Fitting a helical minibinder to thymidylate synthase ThyX

This site on the thymidylate synthase ThyX mixes greasy side chains with exposed backbone and charges of both signs. A binder has to cover the nonpolar surface while finding partners for any polar groups it buries. The structures and binding effects below may be plausible, but all are computed and none is measured.

Target sequence: MEIEILRFPTDVDWARCLFLARVTQGKDGMITPSEEWKRKIISAEHSPIRTLMYTIAMWQIPYFASVHFVRHKFGVEHYVKSQRVNPNRGEDRQDSPVNHVMDLNAQALINISRKRLCYKADPKTREIMEEIASEILKVNPVMHDFMVPDCVYRGACHEFQSCGYFEKRTQ

Starting minibinder, 75 residues: GPLTPEEKAQQLADLAADEKAELAELNAKFYYAELAMRAQGALESDIQELYAQERRERVQIIAKFKRKKQEVRNS

In silico complex, binder last:
Amino acid sequence: MEIEILRFPTDVDWARCLFLARVTQGKDGMITPSEEWKRKIISAEHSPIRTLMYTIAMWQIPYFASVHFVRHKFGVEHYVKSQRVNPNRGEDRQDSPVNHVMDLNAQALINISRKRLCYKADPKTREIMEEIASEILKVNPVMHDFMVPDCVYRGACHEFQSCGYFEKRTQ
Amino acid sequence: GPLTPEEKAQQLADLAADEKAELAELNAKFYYAELAMRAQGALESDIQELYAQERRERVQIIAKFKRKKQEVRNS
């Protein structure tokens, strides 16, 4: 298994995001935003973050984990190549490796992170998401800070049956 | 001159956004610190000390923004 970040926001992409966020307040041209401003706009989930694009390749992941990722529809396009298996030879499609590429915006990346880093998510899918976060840290440290489980992101667990993680941390 | 009610409302909204961003950063910092410590085989007592440090830092952030918001209200 290998994770590769094929595309991530550049300074120009961030400057355009800042410009779009301020278009109703007048135009100051395209200025590279501060790290603090980047954190604030992501935290607010302001709509111009949807213009910040990532392309994330997941090389040779289990088919079942790929199925979990394809359930996310908002702001993401999925490109999947899977292998045929022969169940008459005892082969299990669920464990068959696939190549899966996601082309997605920053809001989608946050949404997927909240769901798939949760301790109630499938352990292998969670492990893959942790590796994606590790690779994002190398190219986009600001985004990495928002790639956390939903309970960490919100400051409370909203699952029907909480695993208790965030409560233990904050009591 | 003194702040108008509209200017106060805007500055308080800005402080709320700043506080939310700092608390989110704190939450993520300690989430990833815990993952790193557990990967290295940290004892549960070490993890409990990490949580205690998180609680102390959280109190400091909340107190900081409480003071900043009061300054705006008094403007």
């Amino acid at each position: 298994m290998e994770i590769e970040i094929l595309r991530f926001p550049t300074d120009v992409d961030w400057a355009r995001c800042l410009f779009l966020a301020r278009v109703t307040q007048g135009k100051d041209g395209m200025i590279t935003p501060s790290e603090e401003w980047k954190r604030k706009i992501i935290s607010a989930e302001h709509s111009p973050i949807r213009t910040l694009m990532y392309t994330i390749a997941m090389w040779q992941i289990p088919y079942f984990a790929s199925v979990h990722f394809v359930r996310h529809k908002f702001g993401v396009e999925h490109y999947v190549k899977s292998q045929r298996v022969n169940p008459n030879r005892g082969e299990d499609r669920q464990d068959s490796p696939v190549n899966h590429v996601m082309d997605l915006n920053a809001q989608a990346l946050i949404n997927i992170s909240r769901k798939r880093l949760c301790y109630k998510a499938d352990p292998k899918t969670r492990e893959i998401m942790e590796e994606i976060a590790s690779e994002i840290l190398k190219v986009n440290p600001v985004m990495h800070d928002f790639m956390v489980p939903d309970c960490v992101y919100r400051g409370a667990c909203h699952e029907f049956q909480s695993c208790g993680y965030f409560e233990k941390r904050t009591q | 001159g003194p702040l108008t009610p509209e200017e106060k409302a805007q500055q308080l909204a800005d402080l709320a956004a700043d506080e939310k961003a700092e608390l989110a950063e704190l939450n993520a910092k300690f989430y990833y610190a815990e993952l790193a410590m557990r990967a290295q085989g940290a004892l549960e007592s070490d993890i409990q000390e990490l949580y205690a440090q998180e609680r102390r830092e959280r109190v400091q952030i909340i107190a900081k923004f409480k003071r900043k918001k009061q300054e705006v209200r008094n403007s």

At the start, the binder's first helix supplies Asn27, Tyr31, Tyr32 and Glu34, which meet the target between His144 and Arg169. Its second helix brings Tyr51, Glu54, Arg55 and Arg58 to the target's C-terminal end. Every mutation is in the binder and is made on the working design, the best one so far.

Against the target, the Ala21Arg/Tyr31Lys form is predicted to perform far worse than the starting design. Ala21 has no steady contact, whereas Tyr31 lies against target Val148, Pro149, Val152 and Tyr165. The variant has no reliable placement. Trading a ring for a charge on that nonpolar patch is the likely cause, though Arg21 may contribute.

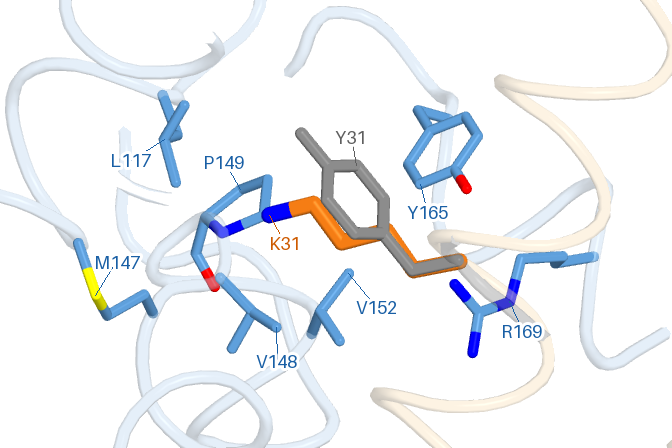
Tyr31Lys overlaid on the earlier pose near target Val148, Pro149, Val152 and Tyr165, with the old side chain gray, the new one orange and target residues blue. Here and below, any dashes link polar atoms that lie close in one sampled model; the text goes by what most predictions agree on, which may be fewer bonds.

In a word, the prediction for Glu25Lys/Glu49Ala is better. Glu25 only grazes target Arg39, and Lys25 puts a like charge beside it. Position 49 has no steady contact in either form. Binder Arg55 gains a hydrogen bond to the backbone of target Arg169, but the contacts do not really explain the gain. This becomes the working design.

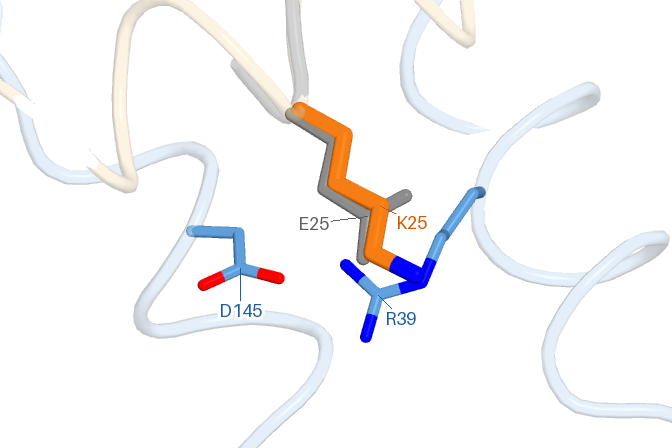
Glu25Lys beside target Arg39 and Asp145.

The model says Ala17Leu/Ala24Asp strengthens the interface. Neither alanine holds a steady contact. Leu17 now rests on target Lys40 and Ala44, while Asp24 hydrogen-bonds to target Ser43 and lies against Phe146. Engaging more of the first helix seems to outweigh the contacts lost by binder Asn27 with target Phe166 and binder Tyr32 with target Val148. Both mutations are kept.

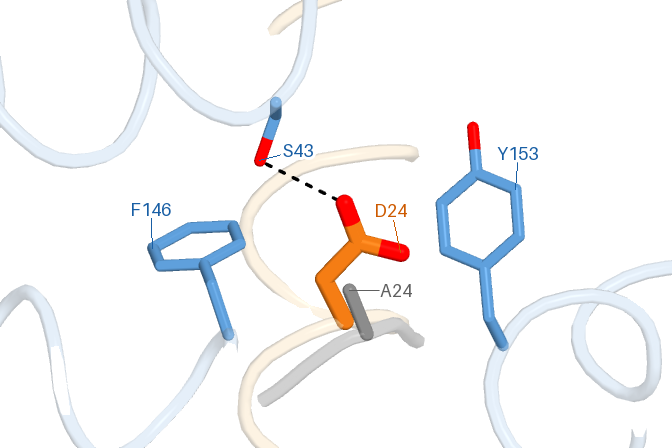
Ala24Asp with target Ser43, Phe146 and Tyr153.

The Lys20Thr/Asn27Phe form is expected to perform worse than the working design. Lys20 hydrogen-bonds to the backbone of target Ser43, which the shorter threonine hardly reaches. Phe27 gives up the asparagine's bond to the backbone of target Val152 and sits against Gly155, with a main-chain bond to target Arg169. Either lost side-chain donor could account for the decline.

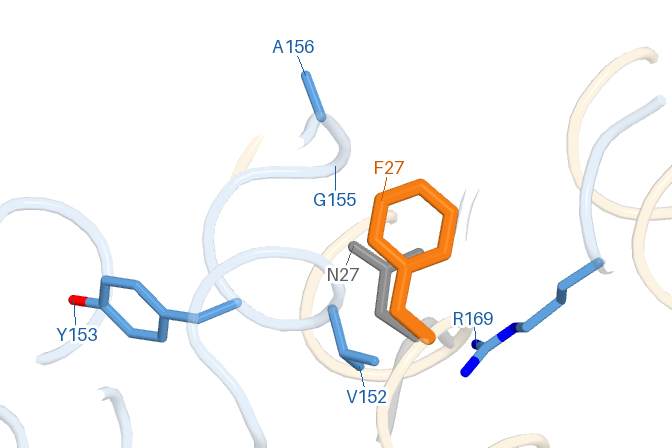
Asn27Phe near target Val152, Gly155 and Arg169.

For Lys25Tyr/Tyr31Lys, the computed verdict is far worse. Lys25 leans on target Arg39, and Tyr31 covers target Val148, Pro149 and Val152, but the variant finds no dependable binding position. Lys31 has now done this with two different partners, which points toward the lost ring.

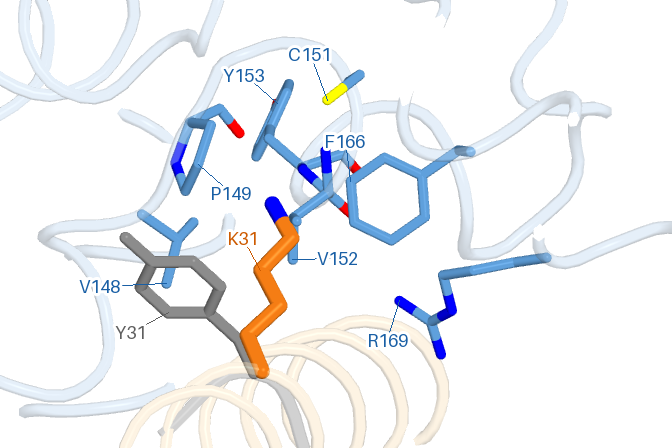
Tyr31Lys overlaid on the earlier pose near target Val148, Pro149 and Val152.

In the model, Lys20Tyr/Ala21Thr weakens the interface. Tyr20 lies against target Ser43 and Cys157 but drops the lysine's backbone bond to Ser43. Thr21 keeps the alanine's contact with target Lys40, adds Arg39 and hydrogen-bonds to Ser43. These additions apparently cannot replace Lys20, or else threonine, a poorer helix former than alanine, carries its own cost.

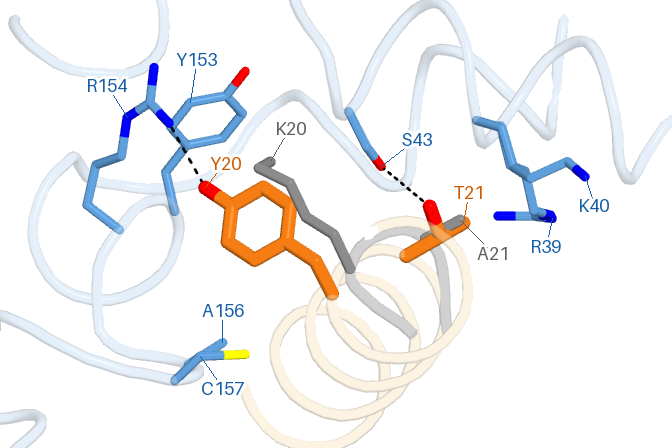
Lys20Tyr/Ala21Thr among target Arg39, Lys40, Ser43 and Cys157.

Leu17Phe/Leu35Ile is predicted to fall far short of the working design. Phe17 keeps the leucine's contact with target Ala44 but loses Lys40, and Ile35 loses a faint touch on target Tyr119. Binder Lys20 gains a hydrogen bond to target Ser43. The rigid ring may fit less well than leucine, though such small contact changes hardly explain so large a drop.

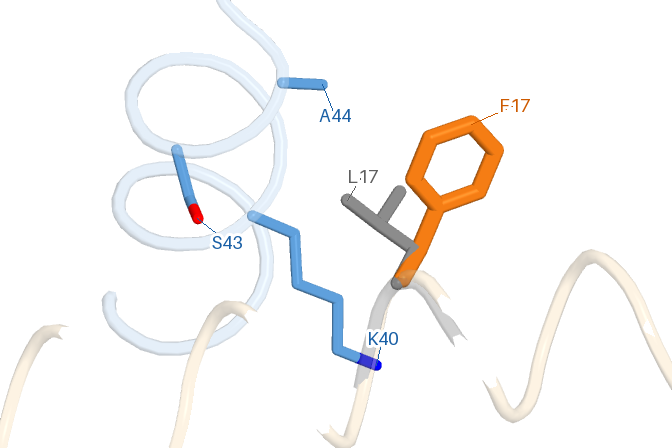
Leu17Phe beside target Lys40, Ser43 and Ala44.

Summed up, the prediction for Ala28Tyr/Tyr51Phe is much worse. Ala28 touches only target Asp145, while Tyr28 also reaches Phe146, Val148, Val152 and Tyr153. Phe51 stays on target Arg169 as the tyrosine does. However, binder Leu17 leaves target Lys40 and Ala44, and binder Asp24 leaves target Phe146. The new ring may wedge the helix away, although the missing hydroxyl at 51 could also matter.

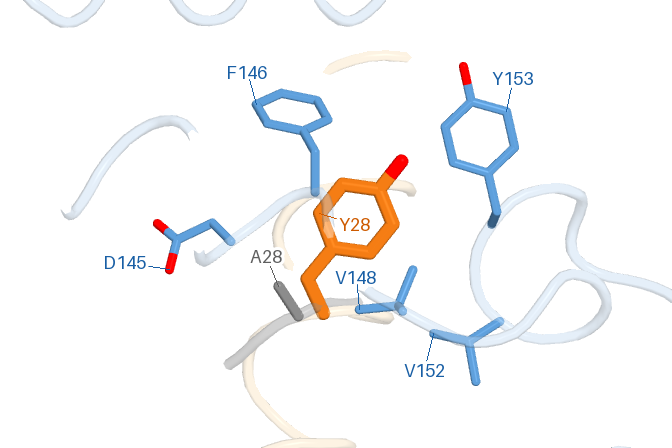
Ala28Tyr among target Asp145, Phe146, Val148, Val152 and Tyr153.

The model has Tyr31Gln/Glu54Ile greatly weakening the interface. Glutamine removes the ring from target Val148, Pro149 and Val152, and isoleucine cannot make the salt bridge that Glu54 forms with target Arg169. No convincing complex emerges, and the two losses cannot be separated.

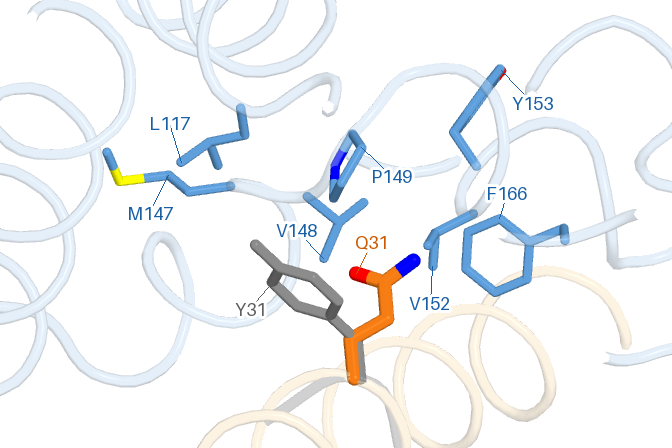
Tyr31Gln overlaid on the earlier pose near target Val148, Pro149 and Val152.

Against the target, the Tyr31Ile/Tyr51Asp form is expected to do far worse than the working design. It removes the rings lying on the target's Val148 patch and on target Arg169, and its placement becomes uncertain. Isoleucine is nonpolar, so position 31 may need aromatic breadth as well as greasiness, but Asp51 clouds that reading.

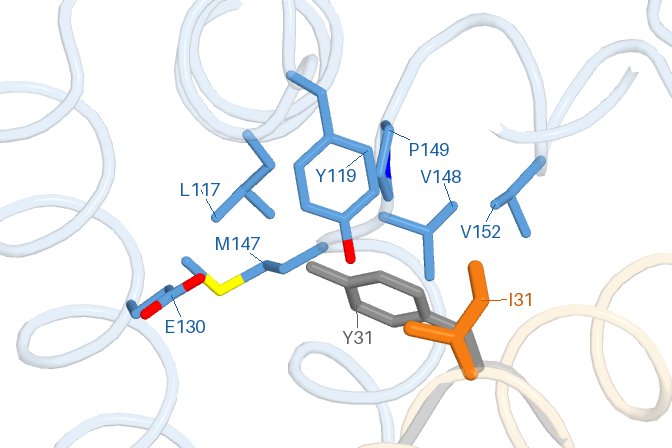
Tyr31Ile overlaid on the earlier pose near target Val148, Pro149 and Val152.

In a word, Asp18Glu/Ala28Arg is predicted to be neutral. Asp18 forms a salt bridge with target Lys40 while sitting near the like charge of Glu36; Glu18 does neither. Where Ala28 simply touches target Asp145, Arg28 bonds to its backbone and reaches Phe146 and Val148. Binder Asn27 and Tyr32 gain packing, while Leu17 and Lys20 lose contacts, so the changes may cancel. Leu17 also lets go in the Tyr28 design, so that loss alone does not set the outcome. The working design stays.

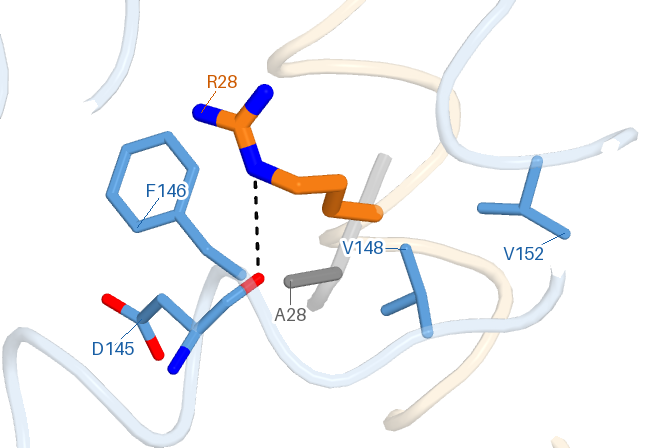
Ala28Arg with target Asp145, Phe146 and Val148.

According to the model, Asp18Ser/Leu35Lys strengthens the interface. Ser18 replaces the aspartate's salt bridge to target Lys40 with a hydrogen bond and removes the negative charge near target Glu36. Binder Asp14 now pairs with Lys40. Leu35 only brushes target Tyr119, whereas Lys35 forms a salt bridge with target Glu130. Better charge matching at either position could explain the gain, and both are carried forward.

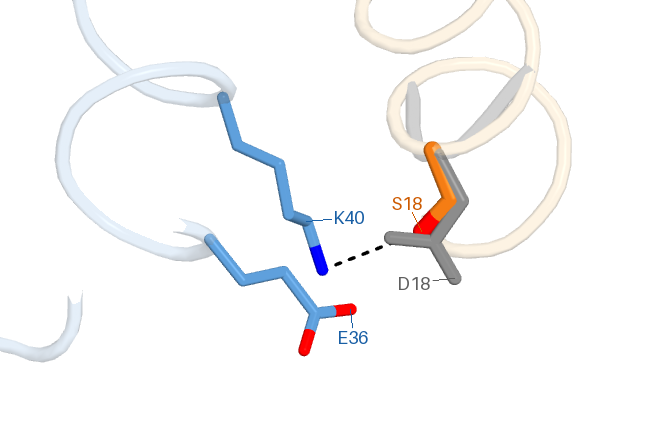
Asp18Ser beside target Glu36 and Lys40.

The Tyr51Leu/Arg55Thr form is computed to perform worse than the working design. Tyr51 lies against target Arg169, and Arg55 by now only skims target Arg169, Thr170 and Gln171. Neither replacement keeps a steady contact. An aromatic face suits an arginine neighbour, so the lost ring is a plausible cause.

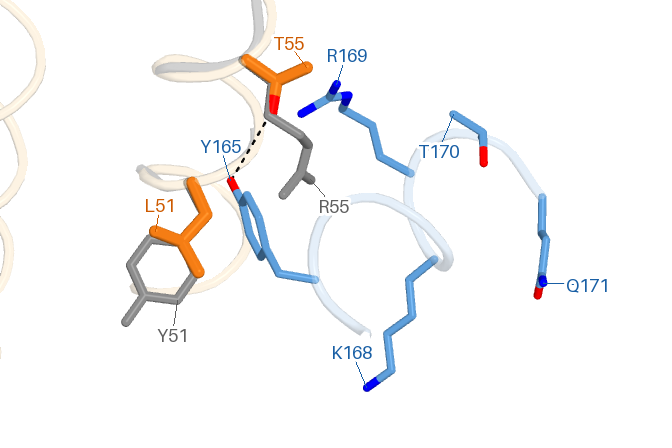
Tyr51Leu/Arg55Thr near target Arg169, Thr170 and Gln171.

For Ala21Val/Tyr32Val, the one-word prediction is worse. Val21 touches target Arg39 and Lys40 just as alanine does. Val32 keeps little of the tyrosine's packing on target His144 and loses its hydrogen bond to the Met147 backbone. Binder Asp14 and Ser18 also release target Lys40, and binder Tyr31 slips off target Val152 as binder Asn27 settles against it, suggesting a shifted helix.

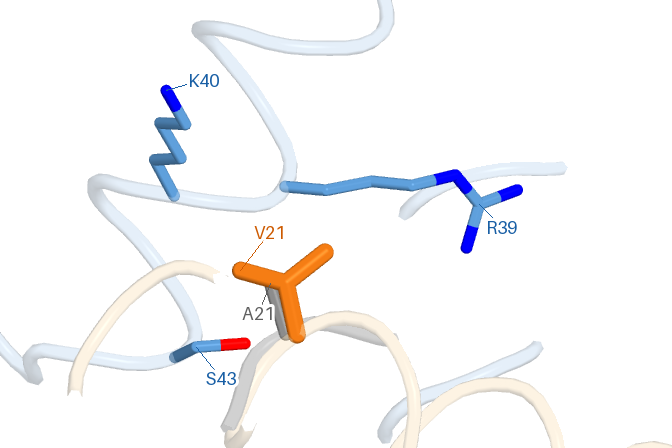
Ala21Val beside target Arg39, Lys40 and Ser43.

The model says Ser18Arg/Arg55His severely weakens the interface. Ser18 hydrogen-bonds to target Lys40, Arg55 has only glancing contact with the target's tail, and the variant has no trustworthy placement. An arginine beside Lys40 could be repelled, but His55 is not cleared of a role.

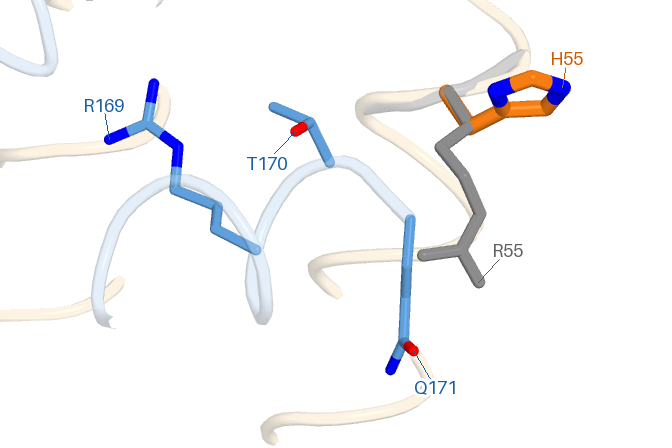
Arg55His overlaid on the earlier pose near target Arg169, Thr170 and Gln171.

Against the target, Lys20Arg/Lys25Met is predicted to do worse than the working design. Arg20 keeps the lysine's hydrogen bond to target Tyr153 but loses both the packing and the backbone bond at Ser43. Met25 stays on target Arg39 without the like charge, while binder Asp14 loses its salt bridge to target Lys40. All three replacements at 20 lose the Ser43 backbone bond, which suggests that lysine's particular reach matters.

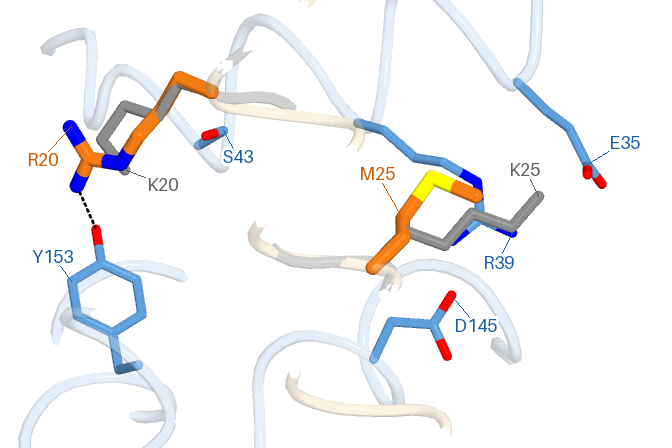
Lys20Arg/Lys25Met with target Arg39, Ser43 and Tyr153.

The computed verdict on Ala21Leu/Glu34Asp is far worse. Leu21 keeps the alanine's contacts with target Arg39 and Lys40. Asp34 still hydrogen-bonds to target Tyr165 but lacks the glutamate's packing on it. Binder Asp14 and Ser18 lose target Lys40 and binder Leu17 loses target Ala44, although binder Lys20 gains a bond to target Ser43. Bulk at 21 may displace the helix, and the shorter acid may add to the cost.

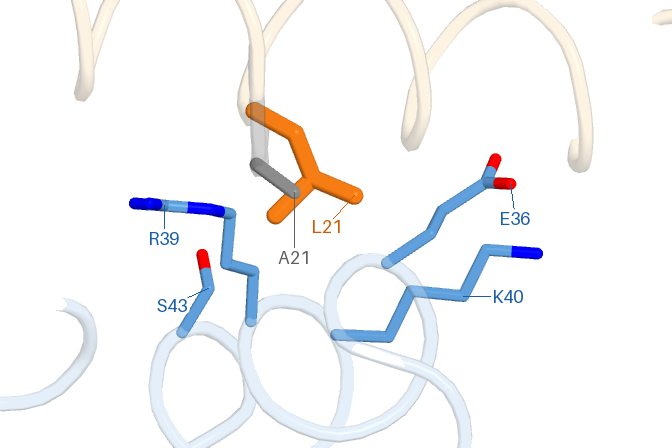
Ala21Leu near target Glu36, Arg39, Lys40 and Ser43.

In the model, Glu34Asp/Arg55Val greatly weakens the interface. Glu34 both bonds to and rests on target Tyr165, while Arg55 merely grazes the target's tail. The variant settles into no clear binding position. Both Asp34 designs fall sharply, hinting that glutamate's extra carbon matters. Every design replacing Arg55 also declines, which its faint contacts do not explain.

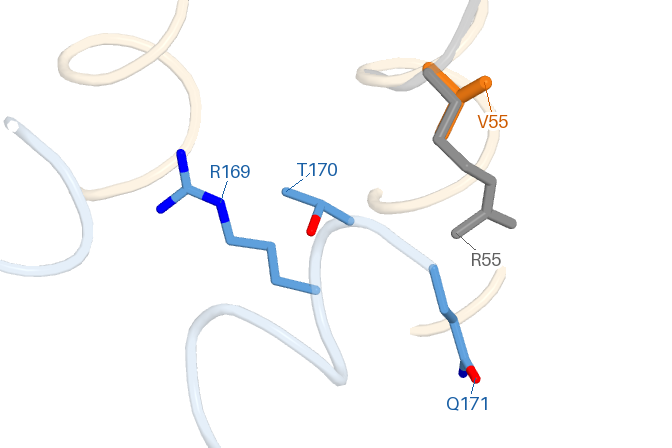
Arg55Val overlaid on the earlier pose near target Arg169, Thr170 and Gln171.

The best design overall is the one reached with Asp18Ser/Leu35Lys, which also carries Glu25Lys/Glu49Ala and Ala17Leu/Ala24Asp. It is predicted to be far better than the start, with a confidently modelled interface.

Final sequence: GPLTPEEKAQQLADLALSEKAELDKLNAKFYYAEKAMRAQGALESDIQALYAQERRERVQIIAKFKRKKQEVRNS

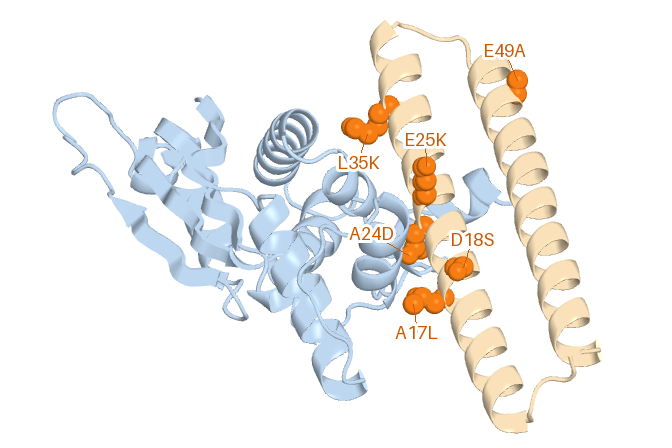
The whole final complex, with the target pale blue, the binder pale orange and the side chains that differ from the start as orange spheres.

Because the mutations come in pairs, preferences at single positions remain inferences. The predictions favor a long first helix centred on Tyr31, whose ring covers target Val148, Pro149, Val152 and Tyr165. Around it, they favor binder Asn27 and Tyr32 bonding to exposed target backbone, full-length Glu34 on target Tyr165, and a positive residue at 35 for target Glu130.

Toward the helix's start, they favor leucine at 17 on target Lys40 and Ala44, with a neutral hydrogen-bonding residue at 18 and an acid at 14 for Lys40. Binder Lys20 and Asp24 serve target Ser43, and alanine suits position 21. On the second helix, they favor Tyr51 and Glu54 against target Arg169, with Arg55 retained.

The predictions argue against losing the ring at 31, shortening 34, enlarging 21, or placing arginine at 18 or tyrosine at 28. Extra contacts at one position appear to be worth little here unless the rest of the helix stays seated.